# Tuning a minibinder against a Fundidesulfovibrio cytidylyltransferase domain-containing protein

Target sequence: MRSGLLAIVPARGGSKGLPRKNLLDLGGKPLLAHSIAAALATPGIERVVVSTEDEDIARAARQWGAEVPFMRPAELARDESLLGEAVEHALEALAGQGYRPRAYCLLPPSHPFRHLEMMEELAASALEGFATVGTVRRMAPRTYFEPDGARYAPPELEQGPYFRPYGLFAAASLVPASRHFTREISDPAGLVDIDHAEDLLRARRILAANLFDARTGYLGCCW

Starting binder: MKLKVKIDKEKGLKMVLQIGDATYIVLIKDDSVYIFYSGKKFKKSLVNKVEQLAKRIAEEFKKLE

Here is the predicted structure of the unmutated complex.
């Protein structure tokens, strides 16, 4: 069946800010396993594929239930490589194996907290004839200005809060469409993005305090 | 509940619906539809209704042109 959503988990072996971060422990399983588990639990996600050049990451991905039907070429796993190149490679490799999904979503392991209710709604949107489905996060207005001009002014204050793209969920239809869906991520768990050791420590504290529910999301009271 | 609609021939139709802490925005421009959601609890049925309402308004406004 080729009517579903392909989940691509891009997990290269290198990371400048946190060596081997995709394999580091978070709550008793490696970081990448959290994204794999969220994808496997989501209705509409037909296949969960990890794109990696690293054999240890491929082994971990399979142990946690993802497929690794191809290896990412090393030249597409450099620090300067674009995720779009990894996606193109994955789609071409899968097409060569006779699989063409209706749409794909990109689930980087650096966002370990994706609760099921949100994933269901985003995945359903990706299958409902939206050309793109994306997430954004809010930017703080006061970070735009300092008296000495070190900061950048927002272009238009009358447009309300300013947002930037956020990589928690990004999907694209492989069938032409003219509708686009964007969801703001504002919950403290969803806003975890692991680049450095302090981010991983913060993620561990959320789990240790039982502040993340896999179905309903962040359980803290003041957000 | 607050509903605001703006129609501009260069920028298209923009509809903003605010209910509690949730904000739904639909922009219809150049035959494309852009939907934005912000809030703690997403309700897909409400998003669908907001999109359909925006489309109906855009269709009725075109009849005046």
């Amino acid at each position: 069946m080729r009517s579903g959503l392909l989940a691509i988990v891009p997990a290269r072996g290198g990371s400048k800010g946190l060596p081997r971060k995709n394999l580091l422990d978070l709550g008793g399983k490696p970081l990448l396993a959290h994204s794999i588990a969220a994808a496997l639990a989501t209705p509409g996600i037909e296949r969960v594929v990890v794109s990696t050049e690293d054999e240890d990451i491929a082994r971990a991905a399979r142990q946690w239930g993802a497929e690794v039907p191809f290896m990412r070429p090393a030249e597409l796993a450099r620090d300067e490589s674009l995720l779009g190149e990894a996606v193109e490679h994955a789609l071409e490799a899968l097409a060569g194996q006779g699989y063409r999904p209706r749409a794909y979503c990109l689930l980087p392991p650096s966002h370990p907290f994706r609760h099921l209710e949100m994933m269901e709604e985003l995945a359903a949107s990706a299958l409902e004839g939206f050309a793109t489905v994306g997430t954004v996060r809010r930017m703080a207005p006061r970070t735009y200005f300092e008296p000495d001009g070190a900061r950048y002014a927002p272009p238009e204050l009358e447009q309300g809060p300013y947002f930037r793209p956020y990589g928690l969920f990004a999907a694209a239809s492989l069938v032409p469409a003219s509708r686009h869906f964007t969801r703001e991520i504002s919950d403290p768990a969803g806003l975890v993005d692991i680049d450095h050791a302090e981010d991983l420590l913060r993620a561990r504290r959320i789990l240790a305090a039982n502040l993340f529910d896999a179905r309903t999301g962040y359980l803290g009271c003041c957000w | 509940m607050k509903l605001k609609v703006k129609i501009d021939k260069e920028k298209g139709l923009k509809m903003v619906l605010q209910i509690g802490d949730a904000t739904y925005i639909v922009l219809i421009k150049d035959d494309s539809v852009y939907i934005f959601y912000s809030g703690k609890k997403f309700k897909k049925s409400l998003v669908n209704k907001v999109e359909q309402l925006a489309k109906r308004i855009a269709e009725e406004f075109k009849k005046l042109e």

The target is a cytidylyltransferase domain-containing protein from Fundidesulfovibrio. Strand 4 of the 65-residue binder, including V33 to Y37, pairs backbone to backbone with the target's S178 to E184. The following loop and the binder's helix reach target residues E121, E128, R179 and F181. Throughout, residues numbered above 100 are the target's and the rest are the binder's.

All structures and binding effects here are computed, not measured. Each design mutates the parent, the best design so far.

## Design 1: F36->L

The binder carrying F36->L is predicted to outperform the parent. On the pairing strand, F36 lies against F163, T182 and E184, while leucine keeps the F163 contact. The contacts alone do not explain the gain, though a smaller hydrophobic side chain may fit more comfortably. L36 is carried forward.

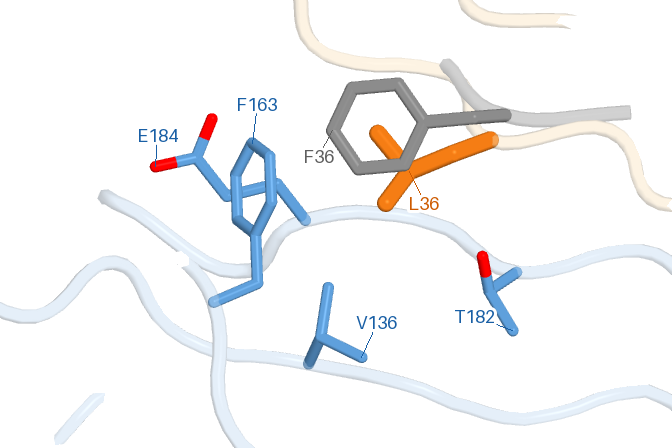
F36->L near V136, F163, T182 and E184, with the old side chain gray, the new one orange and target residues blue. Each close-up shows one of several predicted models, with close polar atoms joined by dashes; the description keeps to bonds found in a majority of the models.

## Design 2: I35->W, Y37->W

This variant is expected to bind far less tightly than the parent. Both tryptophans preserve strand pairing and touch F181, but position 35 loses F130, and nearby G39 loses its backbone hydrogen bond to R183. Two large rings may crowd this face of the strand.

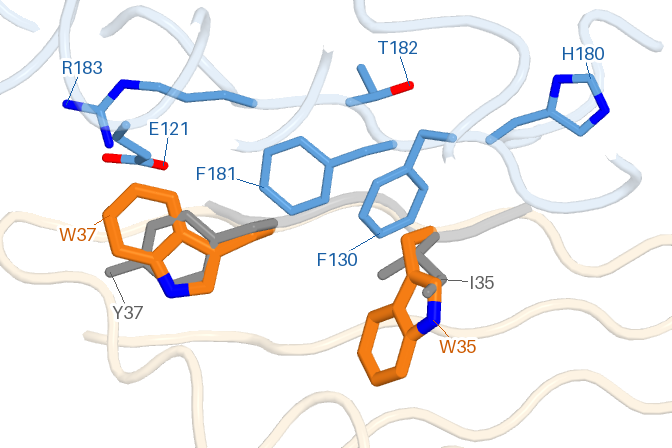
I35->W and Y37->W near F130, F181 and R183.

## Design 3: I25->T, F42->D, E51->K

In predicted binding, these mutations are a large step backward. The variant cannot be placed reliably on the target. I25 only grazes F163, but F42->D puts an acid where a ring rested on E121 and F181, and E51->K reverses the charge that paired with R179. Either could cause repulsion.

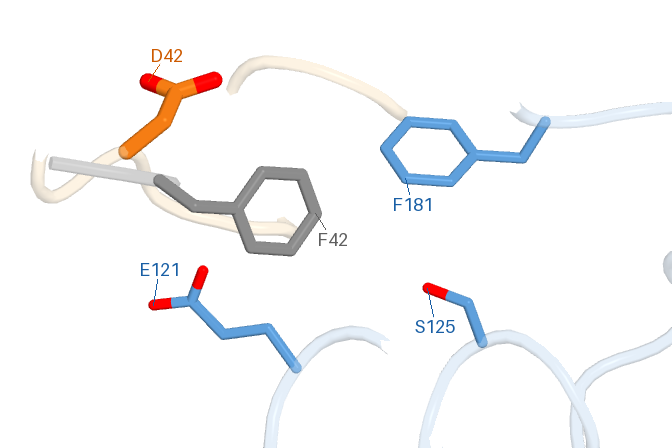
F42->D near E121, S125 and F181, with the variant overlaid on the parent's pose.

## Design 4: F42->L, K44->R

The predicted effect of this pair on affinity is beneficial. In the loop, L42 retains the contacts with E121 and F181. On the helix, R44 keeps the salt bridge to E128 and also rests against E121 and A124, while N48 gains a hydrogen bond to E128. Arginine's broader tip may suit the target helix, although the credit cannot be divided. Both mutations join the parent.

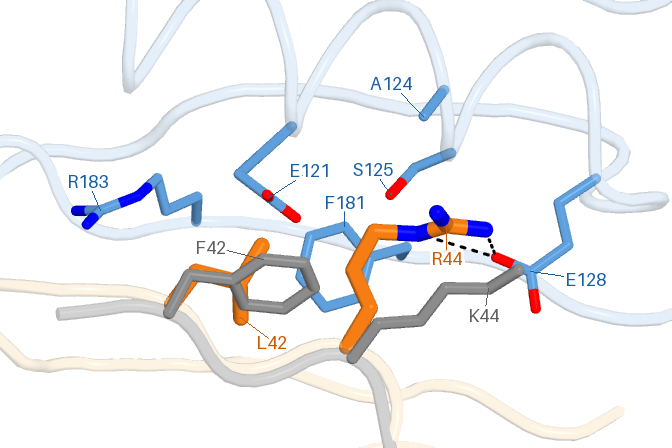
K44->R and F42->L near E121, A124, E128 and F181.

## Design 5: K11->E, S32->G, L36->M

Against the parent, this variant is modelled as the weaker binder. E11 loses lysine's marginal contact with L157, G32 no longer brushes H180, and M36 touches F163 but not T182. Poorer packing or a more flexible strand could be responsible.

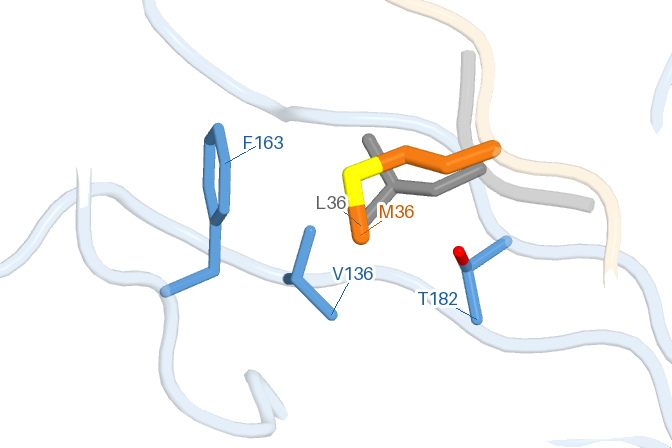
L36->M near V136, F163 and T182.

## Design 6: G39->D, L42->Q

With these loop mutations, the binder is predicted to fall far short of the parent. Q42 trades contact with E121 and F181 for hydrogen bonds to H115 and R183. Meanwhile, the backbone at 39 and 40 lets go of R183, as does Y37. The new polar contacts apparently fail to compensate for a disturbed loop.

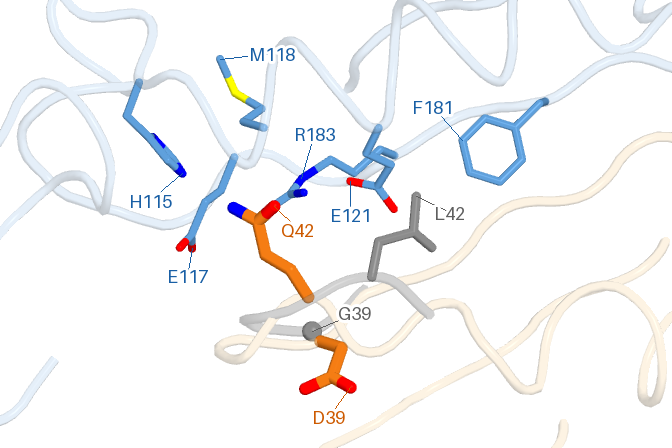
L42->Q and G39->D near H115, E121, F181 and R183.

## Design 7: L42->A

The L42->A variant is expected to bind less tightly than the parent. Alanine reaches neither E121 nor F181, and G39 and K40 lose their bonds to R183, although Y37 picks up E121. This single mutation suggests that bulk at 42 helps seat the whole loop.

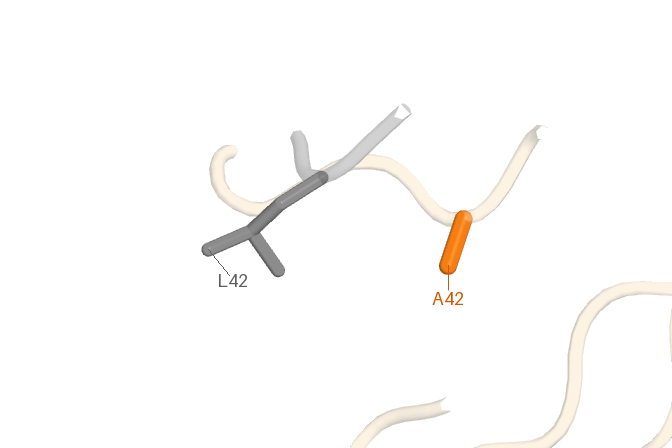
L42->A, with the parent overlaid on the new pose and no target residue close enough to draw.

## Design 8: K6->R

For predicted binding, K6->R is neither a gain nor a loss. Neither side chain on this first strand holds a lasting contact with the target, so the exchange has little to act on. The parent stays.

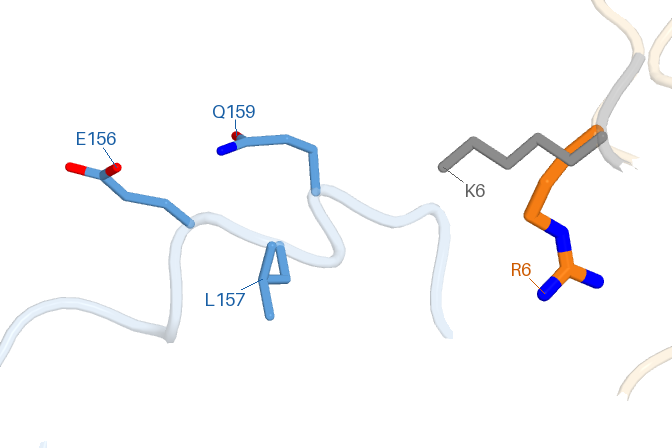
K6->R near E156, L157 and Q159.

## Design 9: L36->S

The computed effect of L36->S on affinity is detrimental. Leucine now rests on both F163 and T182, whereas serine offers only a hydrogen bond to T182. That bond seems a poor exchange for hydrophobic packing.

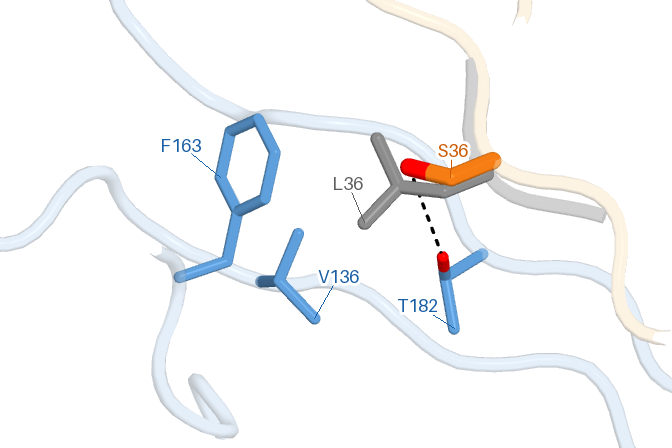
L36->S near V136, F163 and T182.

## Design 10: K6->A, Y37->F, L46->V

This variant and the parent are predicted to bind about equally. Positions 6 and 46 stay clear of the target. F37 preserves strand pairing and contact with F181 and R183, suggesting that the tyrosine hydroxyl is dispensable. Helix contacts with A124, E128 and F181 thin out without evident net cost. The parent is kept.

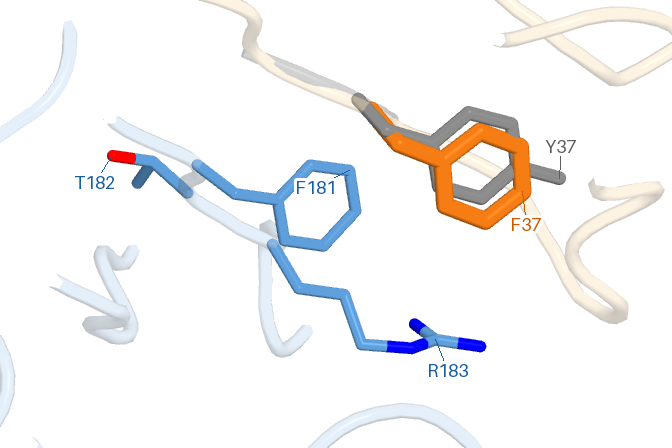
Y37->F near F181, T182 and R183.

## Design 11: K6->L, Y34->F

The binder with this pair is predicted to underperform the parent. L6 gains a contact with E158, and F34 lies against H180 just as tyrosine does. These contacts leave the decline unexplained.

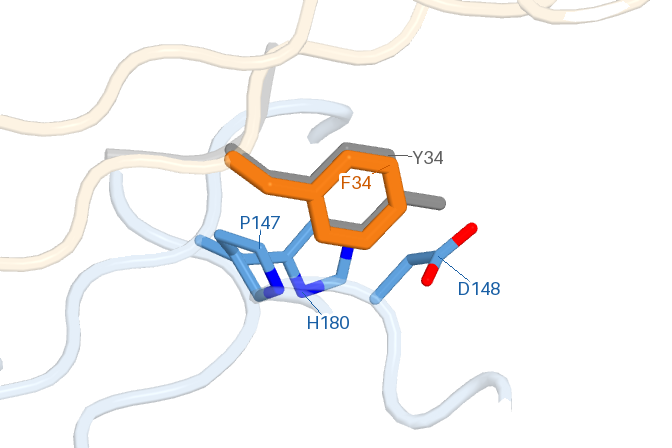
Y34->F near P147, D148 and H180.

## Design 12: K6->E

The K6->E variant is expected to bind about as tightly as the parent, which stays. Glutamate, like lysine, has no lasting target contact, and N48 loses its bond to E128 without apparent cost. Charge at 6 seems to matter little.

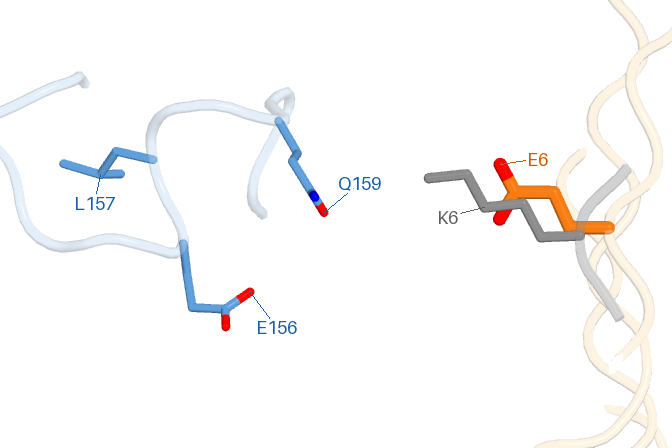
K6->E near E156, L157 and Q159.

## Design 13: S38->E

In modelled binding, S38->E is a major setback. At the end of the pairing strand, the parent's serine hydrogen-bonds to R138 and E184. With glutamate, no reliable bound arrangement emerges. A longer, negative side chain probably crowds the site and repels E184, despite the nearby arginine.

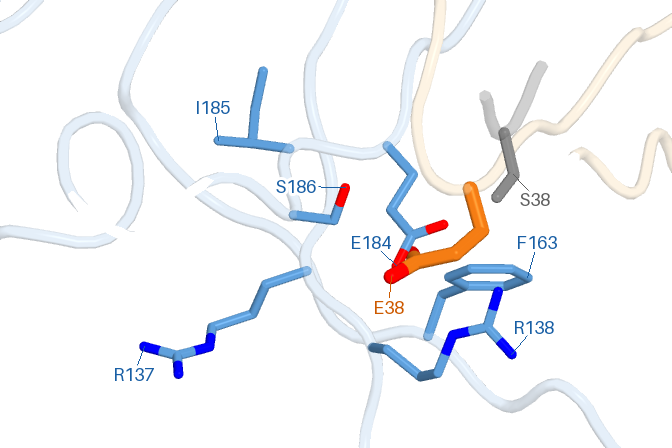
S38->E near R138, F163 and E184, with the variant overlaid on the parent's pose.

## Design 14: L36->H, V47->W

The expected effect on affinity is strongly detrimental. H36 keeps F163, adds E184 and hydrogen-bonds to T182. On the helix, W47 touches F130 as well as F181, while N48 loses E128. More contact need not mean a better fit: burying polar histidine or accommodating tryptophan may be costly.

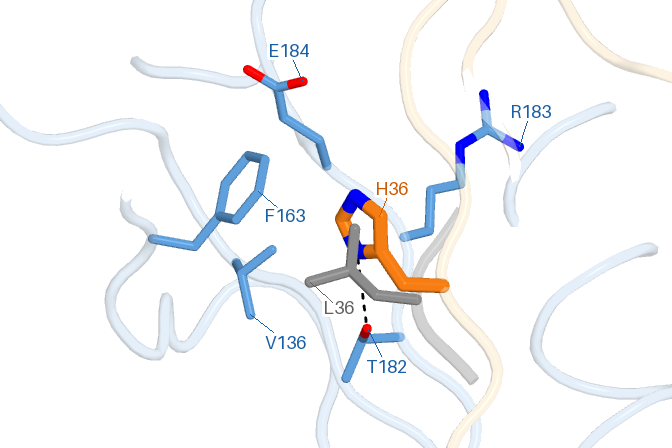
L36->H near V136, F163, T182 and E184.

## Design 15: V33->A, Y34->D, E51->N

Compared with the parent, this variant is predicted to bind much more weakly. Its position on the target is uncertain. Alanine and aspartate favor strands less than the residues they replace, which may undermine pairing with S178 and H180. The mutations also remove the ring resting on H180 and the charge facing R179.

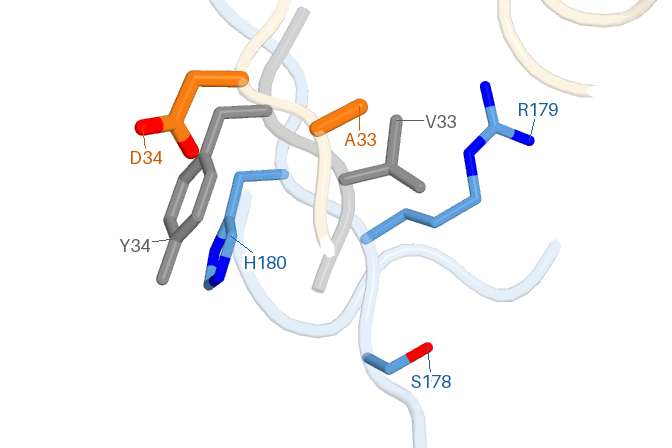
V33->A and Y34->D near S178, R179 and H180.

## Design 16: L27->H, V47->L, N48->R

Carrying these mutations, the binder is predicted to surpass the parent. Position 27 stays off the target, and L47 keeps valine's contact with F181. R48 turns a hydrogen bond with E128 into a salt bridge. R44 gains a bond to the E121 backbone, while L42 leaves F181. Better charge pairing is a plausible cause, though untested alone. All three mutations are carried forward.

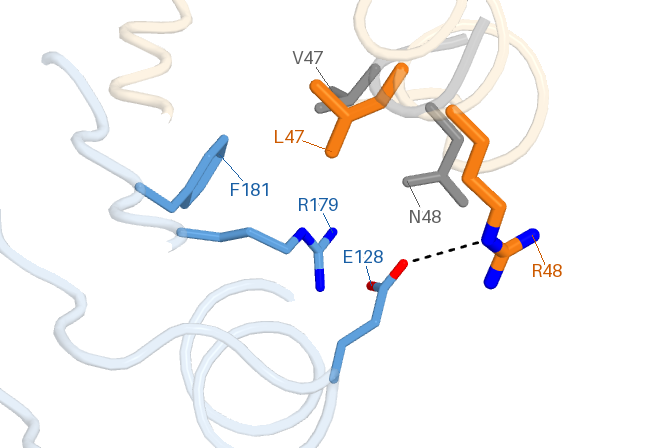
N48->R and V47->L near E128, R179 and F181.

## Design 17: Y34->F, L47->Y

This variant is expected to bind far less tightly than the parent. F34 still touches H180. Y47 leaves F181, which L42 regains, to contact F130 and hydrogen-bond to E128. A large ring may fit poorly here, as in design 14, but Y34->F also appears in design 11 and could share the blame.

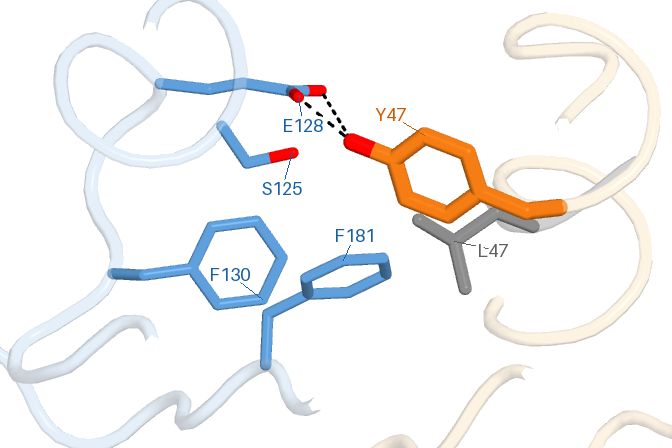
L47->Y near E128, F130 and F181.

## Design 18: Y37->E, K41->Y, E51->Y

For predicted binding, this combination is a large step down. No dependable pose is found. K41 only skims R183, so the likelier causes are replacing the ring against F181 and R183 with an acid, and losing the salt bridge between E51 and R179.

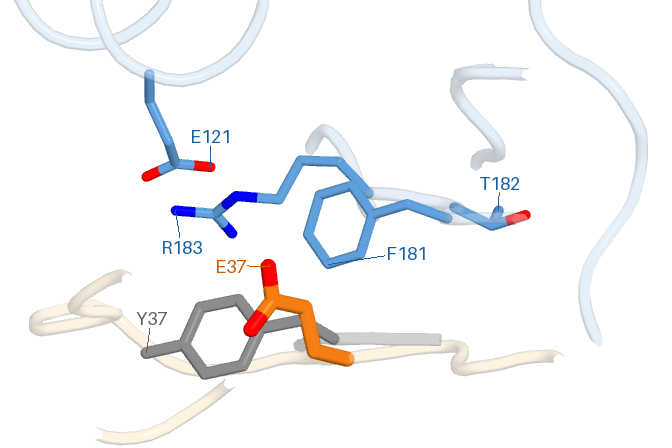
Y37->E near E121, F181 and R183, with the variant overlaid on the parent's pose.

## What the target wants

Design 16 is the best overall, with a confidently modelled interface and far better predicted binding than the start. It carries L27->H, F36->L, F42->L, K44->R, V47->L and N48->R.

Final sequence: MKLKVKIDKEKGLKMVLQIGDATYIVHIKDDSVYILYSGKKLKRSLLRKVEQLAKRIAEEFKKLE

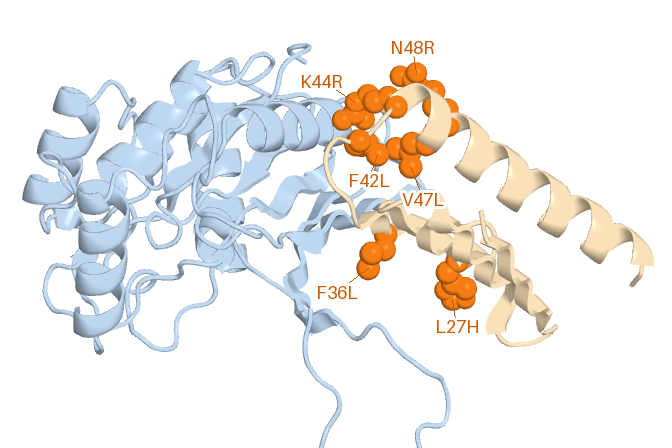
The final complex, with the target pale blue, the binder pale orange and side chains that differ from the start as orange spheres.

The predictions favor an intact binder strand paired with the target's S178 to E184. Along it, they prefer leucine at 36 against F163 and T182, and a small serine at 38 beside R138 and E184. V33, Y34, I35 and a tyrosine or phenylalanine at 37 are worth keeping, though these positions were only changed in combinations.

Beyond the strand, the favored pattern is G39 and a substantial hydrophobic residue at 42 to seat the loop, an aliphatic residue at 47 on F181, arginines at 44 and 48 facing E128, and E51 opposite R179. Position 6 accepts either charge.

The predictions argue against serine at 36, glutamate at 38 and alanine at 42. Less directly, they discourage tryptophans at 35 and 37, large rings at 47, polar residues at 42 and removal of the acid at 51.